A tryptophan sits among methionines, phenylalanines and arginines in a largely helical site on salmolysin from Dorea, the target of this 73-residue minibinder. Every structure and binding effect described here comes from calculation rather than experiment.

Target sequence: MKEEDRKIGPEIHCTDLKLSRNLSAHVRKSGVDEVTMMHGWIIRYLYENREQDIFQKDIEQRFAVGRSTVTNLIQLMEKKGFVKRESVKQDARLKKVILTEKGIASQESFEDIVEHIEEELSEGISEEELHIFYKVLDRINQNVKKYEVR

Starting binder: SLLADAKDALRVWRGFVSQFDDDDDDDDARFLRRLISEAERAVSAAEDDDDEEALSAFRRAAIFFYAFLRRHS

Predicted complex (target, then binder):
Amino acid sequence: MKEEDRKIGPEIHCTDLKLSRNLSAHVRKSGVDEVTMMHGWIIRYLYENREQDIFQKDIEQRFAVGRSTVTNLIQLMEKKGFVKRESVKQDARLKKVILTEKGIASQESFEDIVEHIEEELSEGISEEELHIFYKVLDRINQNVKKYEVR
Amino acid sequence: SLLADAKDALRVWRGFVSQFDDDDDDDDARFLRRLISEAERAVSAAEDDDDEEALSAFRRAAIFFYAFLRRHS
Repeated sequence: MKEEDRKIGPEIHCTDLKLSRNLSAHVRKSGVDEVTMMHGWIIRYLYENREQDIFQKDIEQRFAVGRSTVTNLIQLMEKKGFVKRESVKQDARLKKVILTEKGIASQESFEDIVEHIEEELSEGISEEELHIFYKVLDRINQNVKKYEVR
Repeated sequence: SLLADAKDALRVWRGFVSQFDDDDDDDDARFLRRLISEAERAVSAAEDDDDEEALSAFRRAAIFFYAFLRRHS
């Protein structure tokens, strides 16, 4: 296929299909737990801030998520062994949310998978090439928005 | 099971996305809603004793959902 015959839409779509299949295969072979896969954003938040006391309200504020939704998440994670809740000395009604060893290991495994995939995708691509690529994607997204048809 | 956990996760994801203002044409919110819709279709296909390939879209959606929220948090 000649380069001048390539179109942005089909090229992005074809690449997305290949990436999607490859990503799914990597996750499947990795054995990453479904809770880590589904709720990794909250596990990552707890992991990055594990030197601080984190309470349910902090999670609500950080992610702009309602109290009942966060409560359900924490209960699920606690049931699956990824987090635990502990009272603070000053007020037994306040319970901090803490990653267990299982939660920490799961986050580290998930990060390793994400980094490994990125390393494979970027192999042989320079930092400058990636920079240009992201700028081009940004411009394409801007054009889509600019010429959006209602 | 993965299927049961996927259903629970989708319930939570929908709750999270519902916090975005529908009156704003927020590209992030629209992307997340579309991603959730795709994952819901994949889970529905798996409910018919469909194979692991039907759940592969759900695994992809989970990674993209995580990465997208990280980028904007």

The first design makes Phe16→Tyr in helix 1 and Asp50→Gly in a loop. Neither old residue has assignable contacts, because the starting binder cannot be placed reliably. The pair is predicted to strengthen binding greatly and becomes the working design. Tyr16 rests against target Trp41, Arg62 and Phe63, with a backbone-to-backbone hydrogen bond to Phe63, while Gly50 makes no lasting contact. The aromatic packing may help settle the binder, but neither change is isolated.

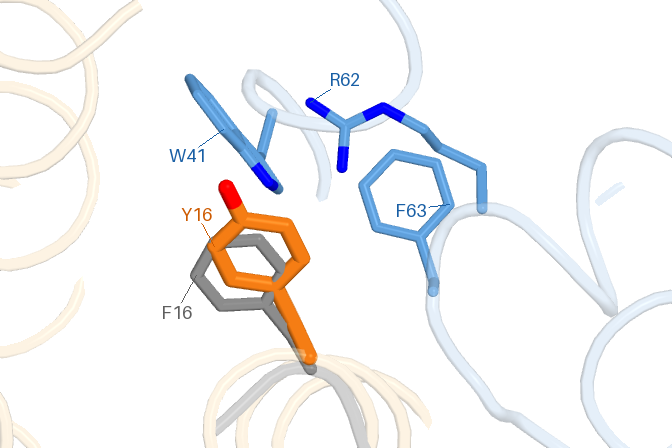
Phe16→Tyr beside target Trp41, Arg62 and Phe63, with the old binder overlaid on the new pose, the old side chain gray, the new orange and target residues blue. The close-ups each come from a single predicted structure, whose polar contacts are dashed; the text goes by what most predictions agree on, which may be fewer bonds.

Next come Ala9→Ser, where helix 1 meets target Met38, and Leu55→Phe, outside the interface on helix 3. This design markedly underperforms in silico. Ser9 hydrogen-bonds to target His39 and Phe55 stays out of contact, while binder Trp13 loses its hydrogen bond to the Met38 backbone. A hydroxyl may suit this nonpolar spot poorly.

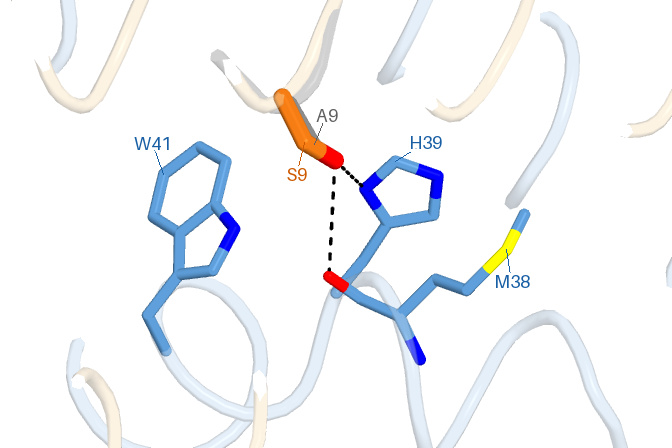
Ala9→Ser near target Met38, His39 and Trp41.

Trp13→Gln replaces that hydrogen-bond donor, and Ile63→Val shortens a helix 3 side chain nestled among target Leu23, Val27, Met37 and Phe110. Together they are predicted to impair binding severely. No reliable placement remains, perhaps because both helices lose nonpolar bulk at once.

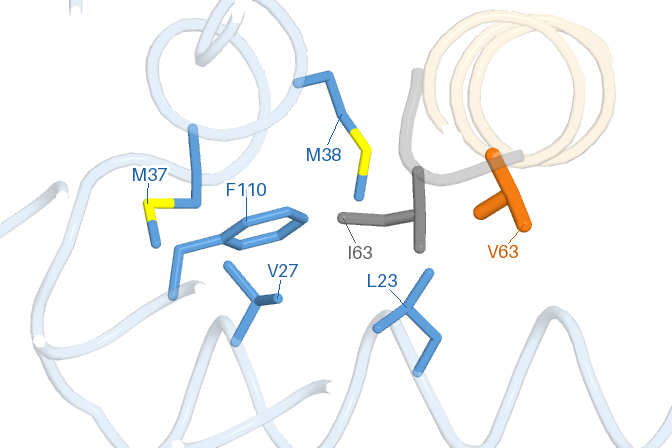
Ile63→Val amid target Leu23, Val27, Met37 and Phe110.

On helix 3, Arg60→Val changes a residue lying against target Ser20 and Leu23, and Leu69→Val one against Trp41. The design is predicted to improve binding, and both changes are kept. Val60 retains Ser20, and Val69 reaches target Phe63 as well as Trp41. Binder Val12, Trp13 and Gln19 gain contacts with Trp41, Met38 and the Phe63 backbone, respectively, suggesting that smaller side chains let helix 1 settle differently.

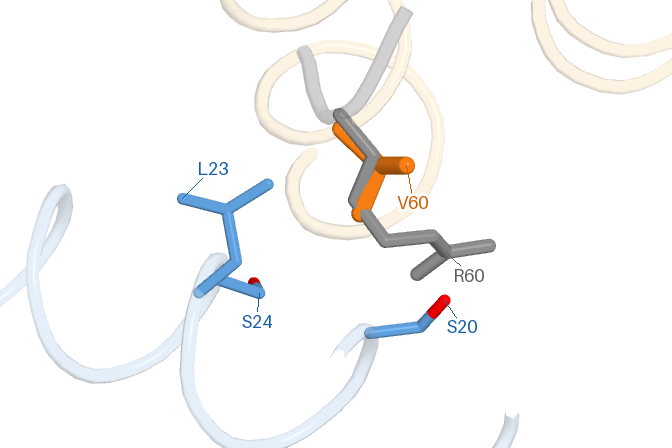
Arg60→Val beside target Ser20, Leu23 and Ser24.

In the same helix, Glu52→Val replaces the salt-bridge partner of target Arg28, and His72→Phe a residue that grazes Arg62. The combination is predicted to be strongly deleterious. The binder has no dependable position, plausibly for want of the charge pair, although Phe72 may contribute.

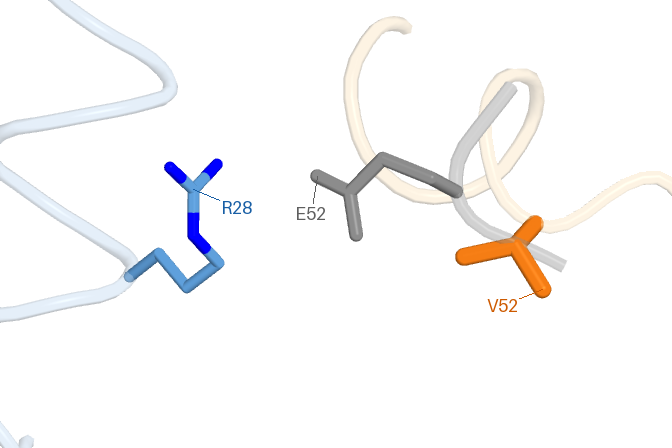
Glu52→Val next to target Arg28.

Another design pairs Asp5→Ile, at a helix 1 contact with target Met38, and Tyr66→Leu in helix 3. The tyrosine lies against target Gly40, Arg44 and Phe110 and hydrogen-bonds to Gln107 and Glu111. Binding is predicted to weaken sharply, and placement is again uncertain. Leucine offers neither ring nor hydroxyl, a likely cost that cannot be separated from the effect of Ile5.

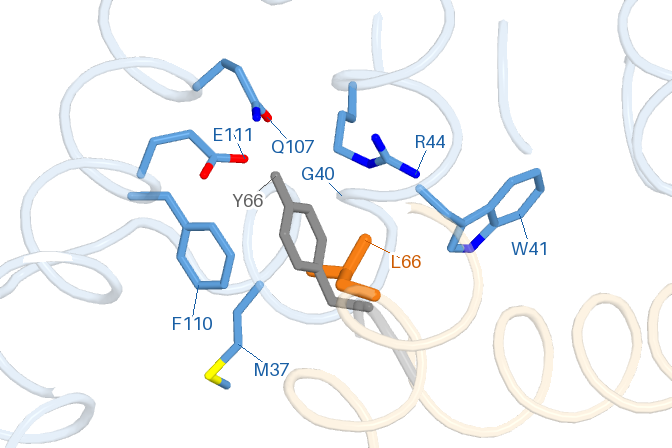
Tyr66→Leu among target Gly40, Arg44, Gln107, Phe110 and Glu111.

Asp5→Asn alters the same Met38 contact, alongside Phe64→Tyr, where helix 3 touches target Leu23. This pair outperforms in silico and joins the working design. Both contacts persist, Asn5 adds a hydrogen bond to target Glu34, and the binder's Tyr66 backbone gains one to Arg44. A neutral amide probably suits the nearby glutamate better than another negative charge.

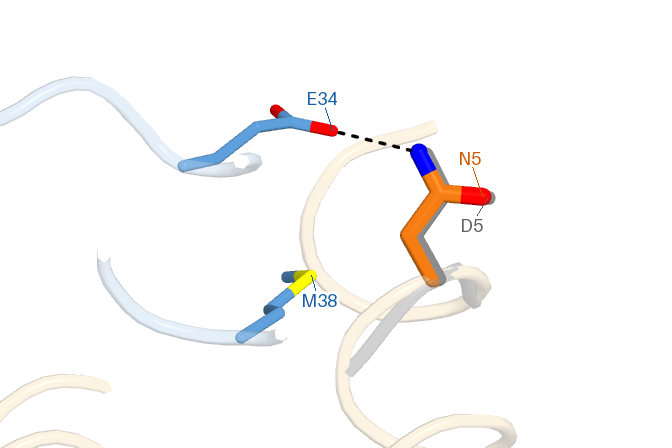
Asp5→Asn beside target Glu34 and Met38.

Ala6→Met enlarges a helix 1 residue that just brushes target Met38, accompanied by Leu55→Phe off the interface. The changes are predicted to weaken binding. Met6 now presses against Met38, but binder Trp13 loses its packing there and binder Phe58 leaves target Met37. The longer side chain may displace existing contacts.

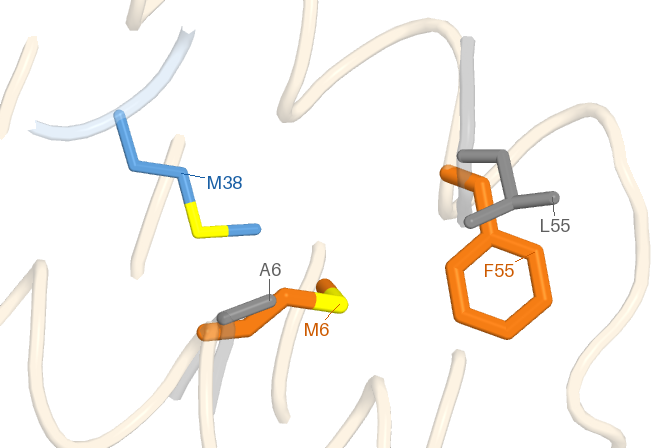
Ala6→Met and Leu55→Phe, with target Met38.

Asn5→Asp and Val69→Leu restore two starting residues, at positions touching target Glu34 and Met38, and Trp41 and Phe63, respectively. The result underperforms by a wide margin in silico. Packing partners are unchanged, but the Glu34 hydrogen bond disappears, as does one from binder Arg59 to target Ser24. Repulsion between Asp5 and Glu34 could explain part of the loss.

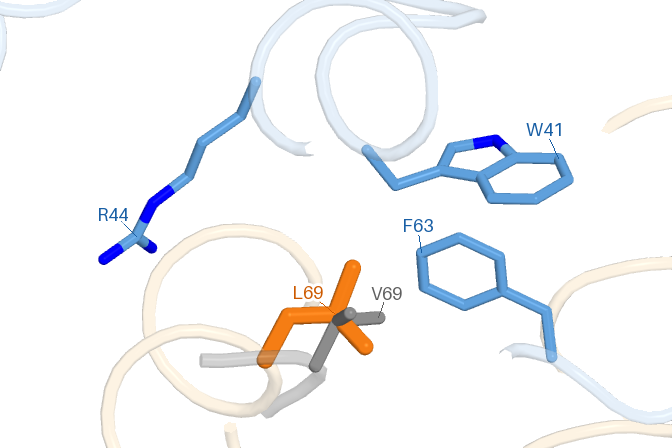
Val69→Leu near target Trp41, Arg44 and Phe63.

Ala9→Ser and Trp13→Gln are then combined. Both old residues contact target Met38, and Trp13 also meets Trp41. The design is predicted to impair binding heavily. The binder shifts, Ser9 takes over the hydrogen bond to the Met38 backbone, and Gln13 keeps only Trp41. Bonds to target Glu34 and Ser24 vanish, suggesting that the polar pair cannot hold the original alignment.

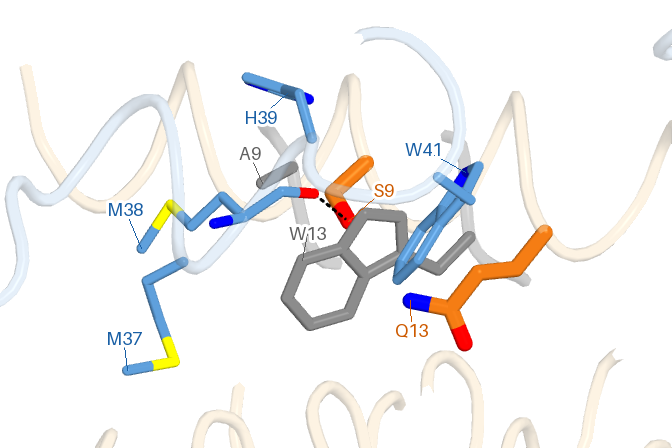
Trp13→Gln and Ala9→Ser by target Met37, Met38, His39 and Trp41.

Ala6→Met with Ala9→Ser changes both alanines facing target Met38. This is predicted to be highly deleterious. Met6 engages Met38, Ser9 only skims it and His39, and binder Asn5 and Trp13 lose their Met38 packing. Every design containing Ser9 suffers a large predicted loss, which implicates serine, although it never appears alone.

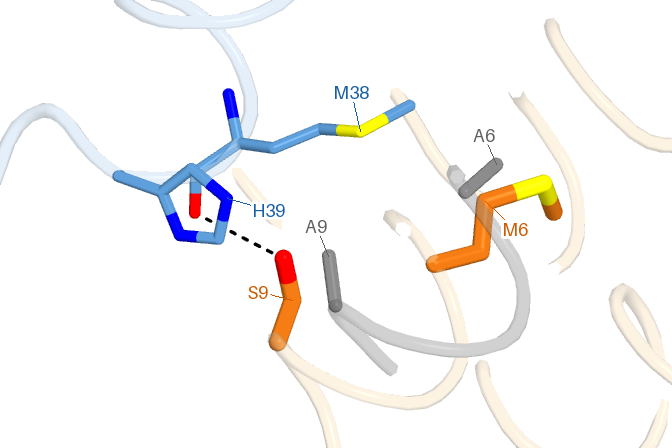
Ala9→Ser and Ala6→Met beside target Met38 and His39.

Tyr16→Val replaces a ring that now rests on target Phe63, while Ser56→Thr alters a helix 3 residue hydrogen-bonded to target Ser24. The design underperforms in silico. In a shifted pose, Val16 touches Trp41 and Phe63, and Thr56 meets Ser24 and Arg28 without the hydrogen bond. Binder Leu2 and Asn5 lose target Glu34, so the branched side chains may disturb the wider fit.

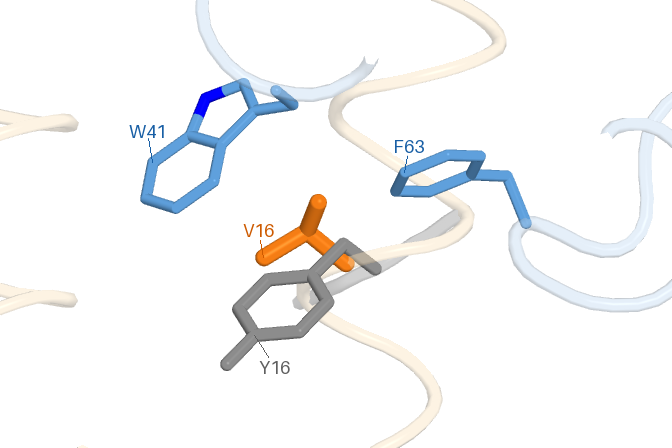
Tyr16→Val near target Trp41 and Phe63, with the old binder overlaid on the new pose.

Gln19→Tyr changes helix 1's hydrogen-bond partner for the target Phe63 backbone, and Ser73→Lys changes the terminal residue, in faint contact with Arg62. They are predicted to weaken binding substantially. Tyr19 lies against target Ala64 and Lys73 forms a salt bridge with Glu48. These gains may not repay the loss of the glutamine's bond, the Asn5 bond to Glu34 and Tyr66's contact with Trp41.

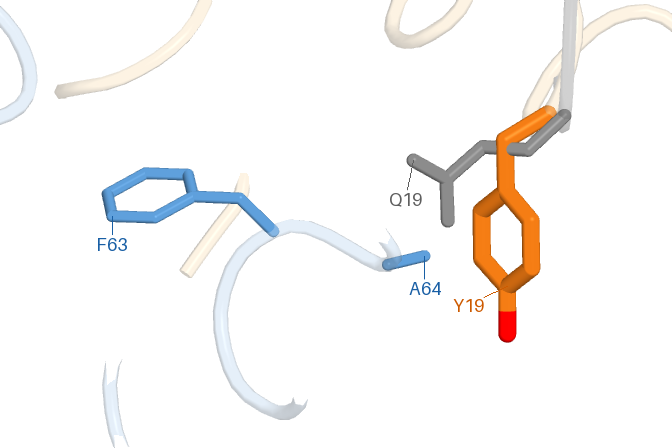
Gln19→Tyr beside target Phe63 and Ala64.

Tyr16→Leu and Ser56→Gln revisit the contacts with target Phe63 and Ser24. The pair is predicted to impair binding. Leu16 touches Trp41 and Phe63, while Gln56 lies along Arg21 and Ser24 with no hydrogen bond. Binder Trp13 also loses its bond to Met38. Since neither threonine nor glutamine reproduces serine's bond, geometry may matter more than polarity alone.

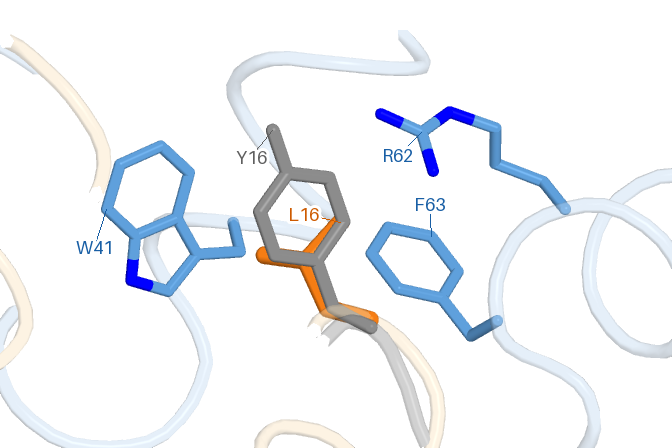
Tyr16→Leu by target Trp41, Arg62 and Phe63, with the old binder superposed on the new pose.

Tyr16→Ile, again facing target Phe63, comes with Ile63→Trp, at the contact with target Leu23, Val27 and Phe110. The design is predicted to be deleterious. Ile16 meets Trp41, Phe63 and Val65 of the target, and Trp63 trades Phe110 for Val114 and Ile117. Binder Tyr66 loses Trp41 and Val69 loses Phe63, possibly because the bulky indole nudges helix 3.

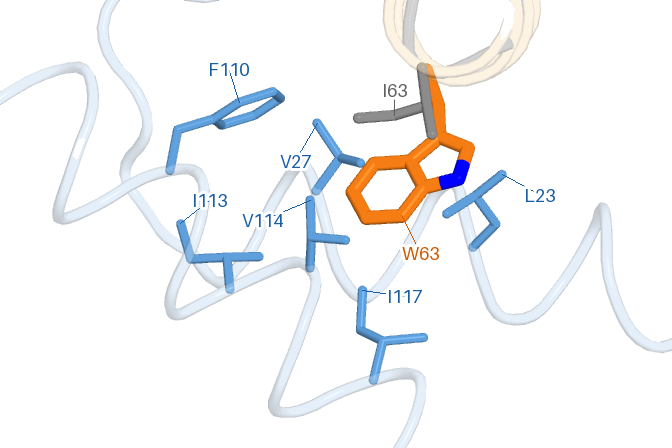
Ile63→Trp among target Leu23, Val27, Phe110, Val114 and Ile117.

Tyr16→Phe removes a hydroxyl from the ring against target Phe63, and Phe65→Tyr adds one to a helix 3 ring against Trp41. This design greatly underperforms in silico. Both rings keep their partners and Phe16 adds target Arg62, while binder Tyr66 loses Trp41 and its backbone bond to Arg44. These modest differences do not readily explain so large a drop.

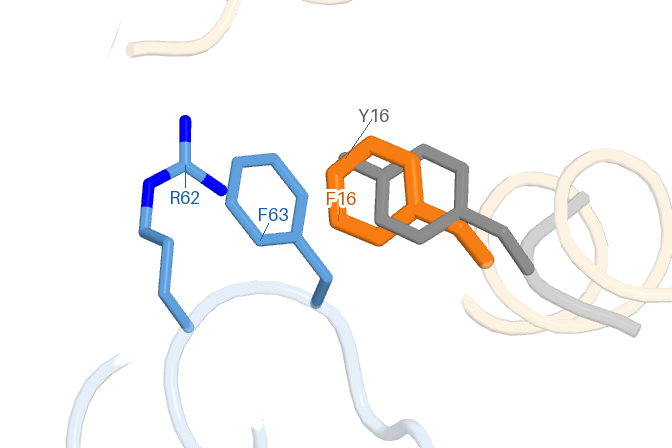
Tyr16→Phe beside target Arg62 and Phe63.

The best design overall carries Asp5→Asn, Phe16→Tyr, Asp50→Gly, Arg60→Val, Phe64→Tyr and Leu69→Val. It far outperforms the start in silico and has a confidently modelled interface.

Final binder: SLLANAKDALRVWRGYVSQFDDDDDDDDARFLRRLISEAERAVSAAEDDGDEEALSAFRVAAIYFYAFVRRHS

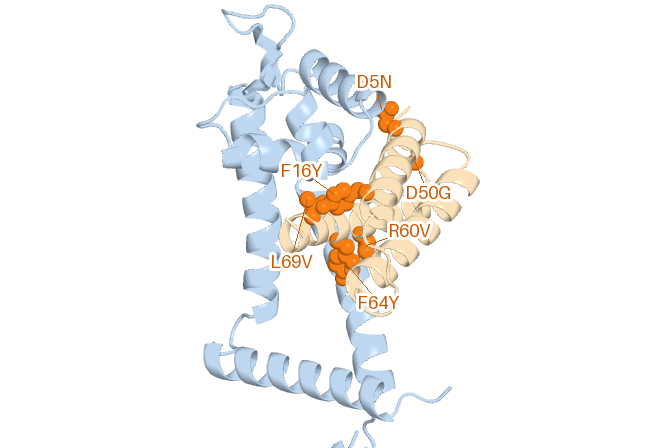
The final complex, with the target pale blue, the binder pale orange and side chains that differ from the start as orange spheres.

The predictions favor two helices that surround target Met38 and Trp41. On binder helix 1, they favor a neutral amide at position 5 for target Glu34, alanine at 9 and tryptophan at 13 for Met38, and tyrosine at 16 and glutamine at 19 for Phe63.

On helix 3, they favor glutamate at 52 for target Arg28, serine at 56 for Ser24, and a midsized aliphatic residue at 63 for Leu23, Val27 and Phe110. Compact valines suit 60 and 69, with tyrosine at 64 and phenylalanine at 65. Tyrosine at 66 combines ring packing with hydrogen bonds to target Gln107 and Glu111.

The models argue against an acid at binder position 5, added bulk at 6, serine at 9, aliphatic replacements at 16 or 66, and resizing 63. Because the changes all come in pairs, each preference remains an inference, but new contacts repeatedly fail to offset disruption of this arrangement.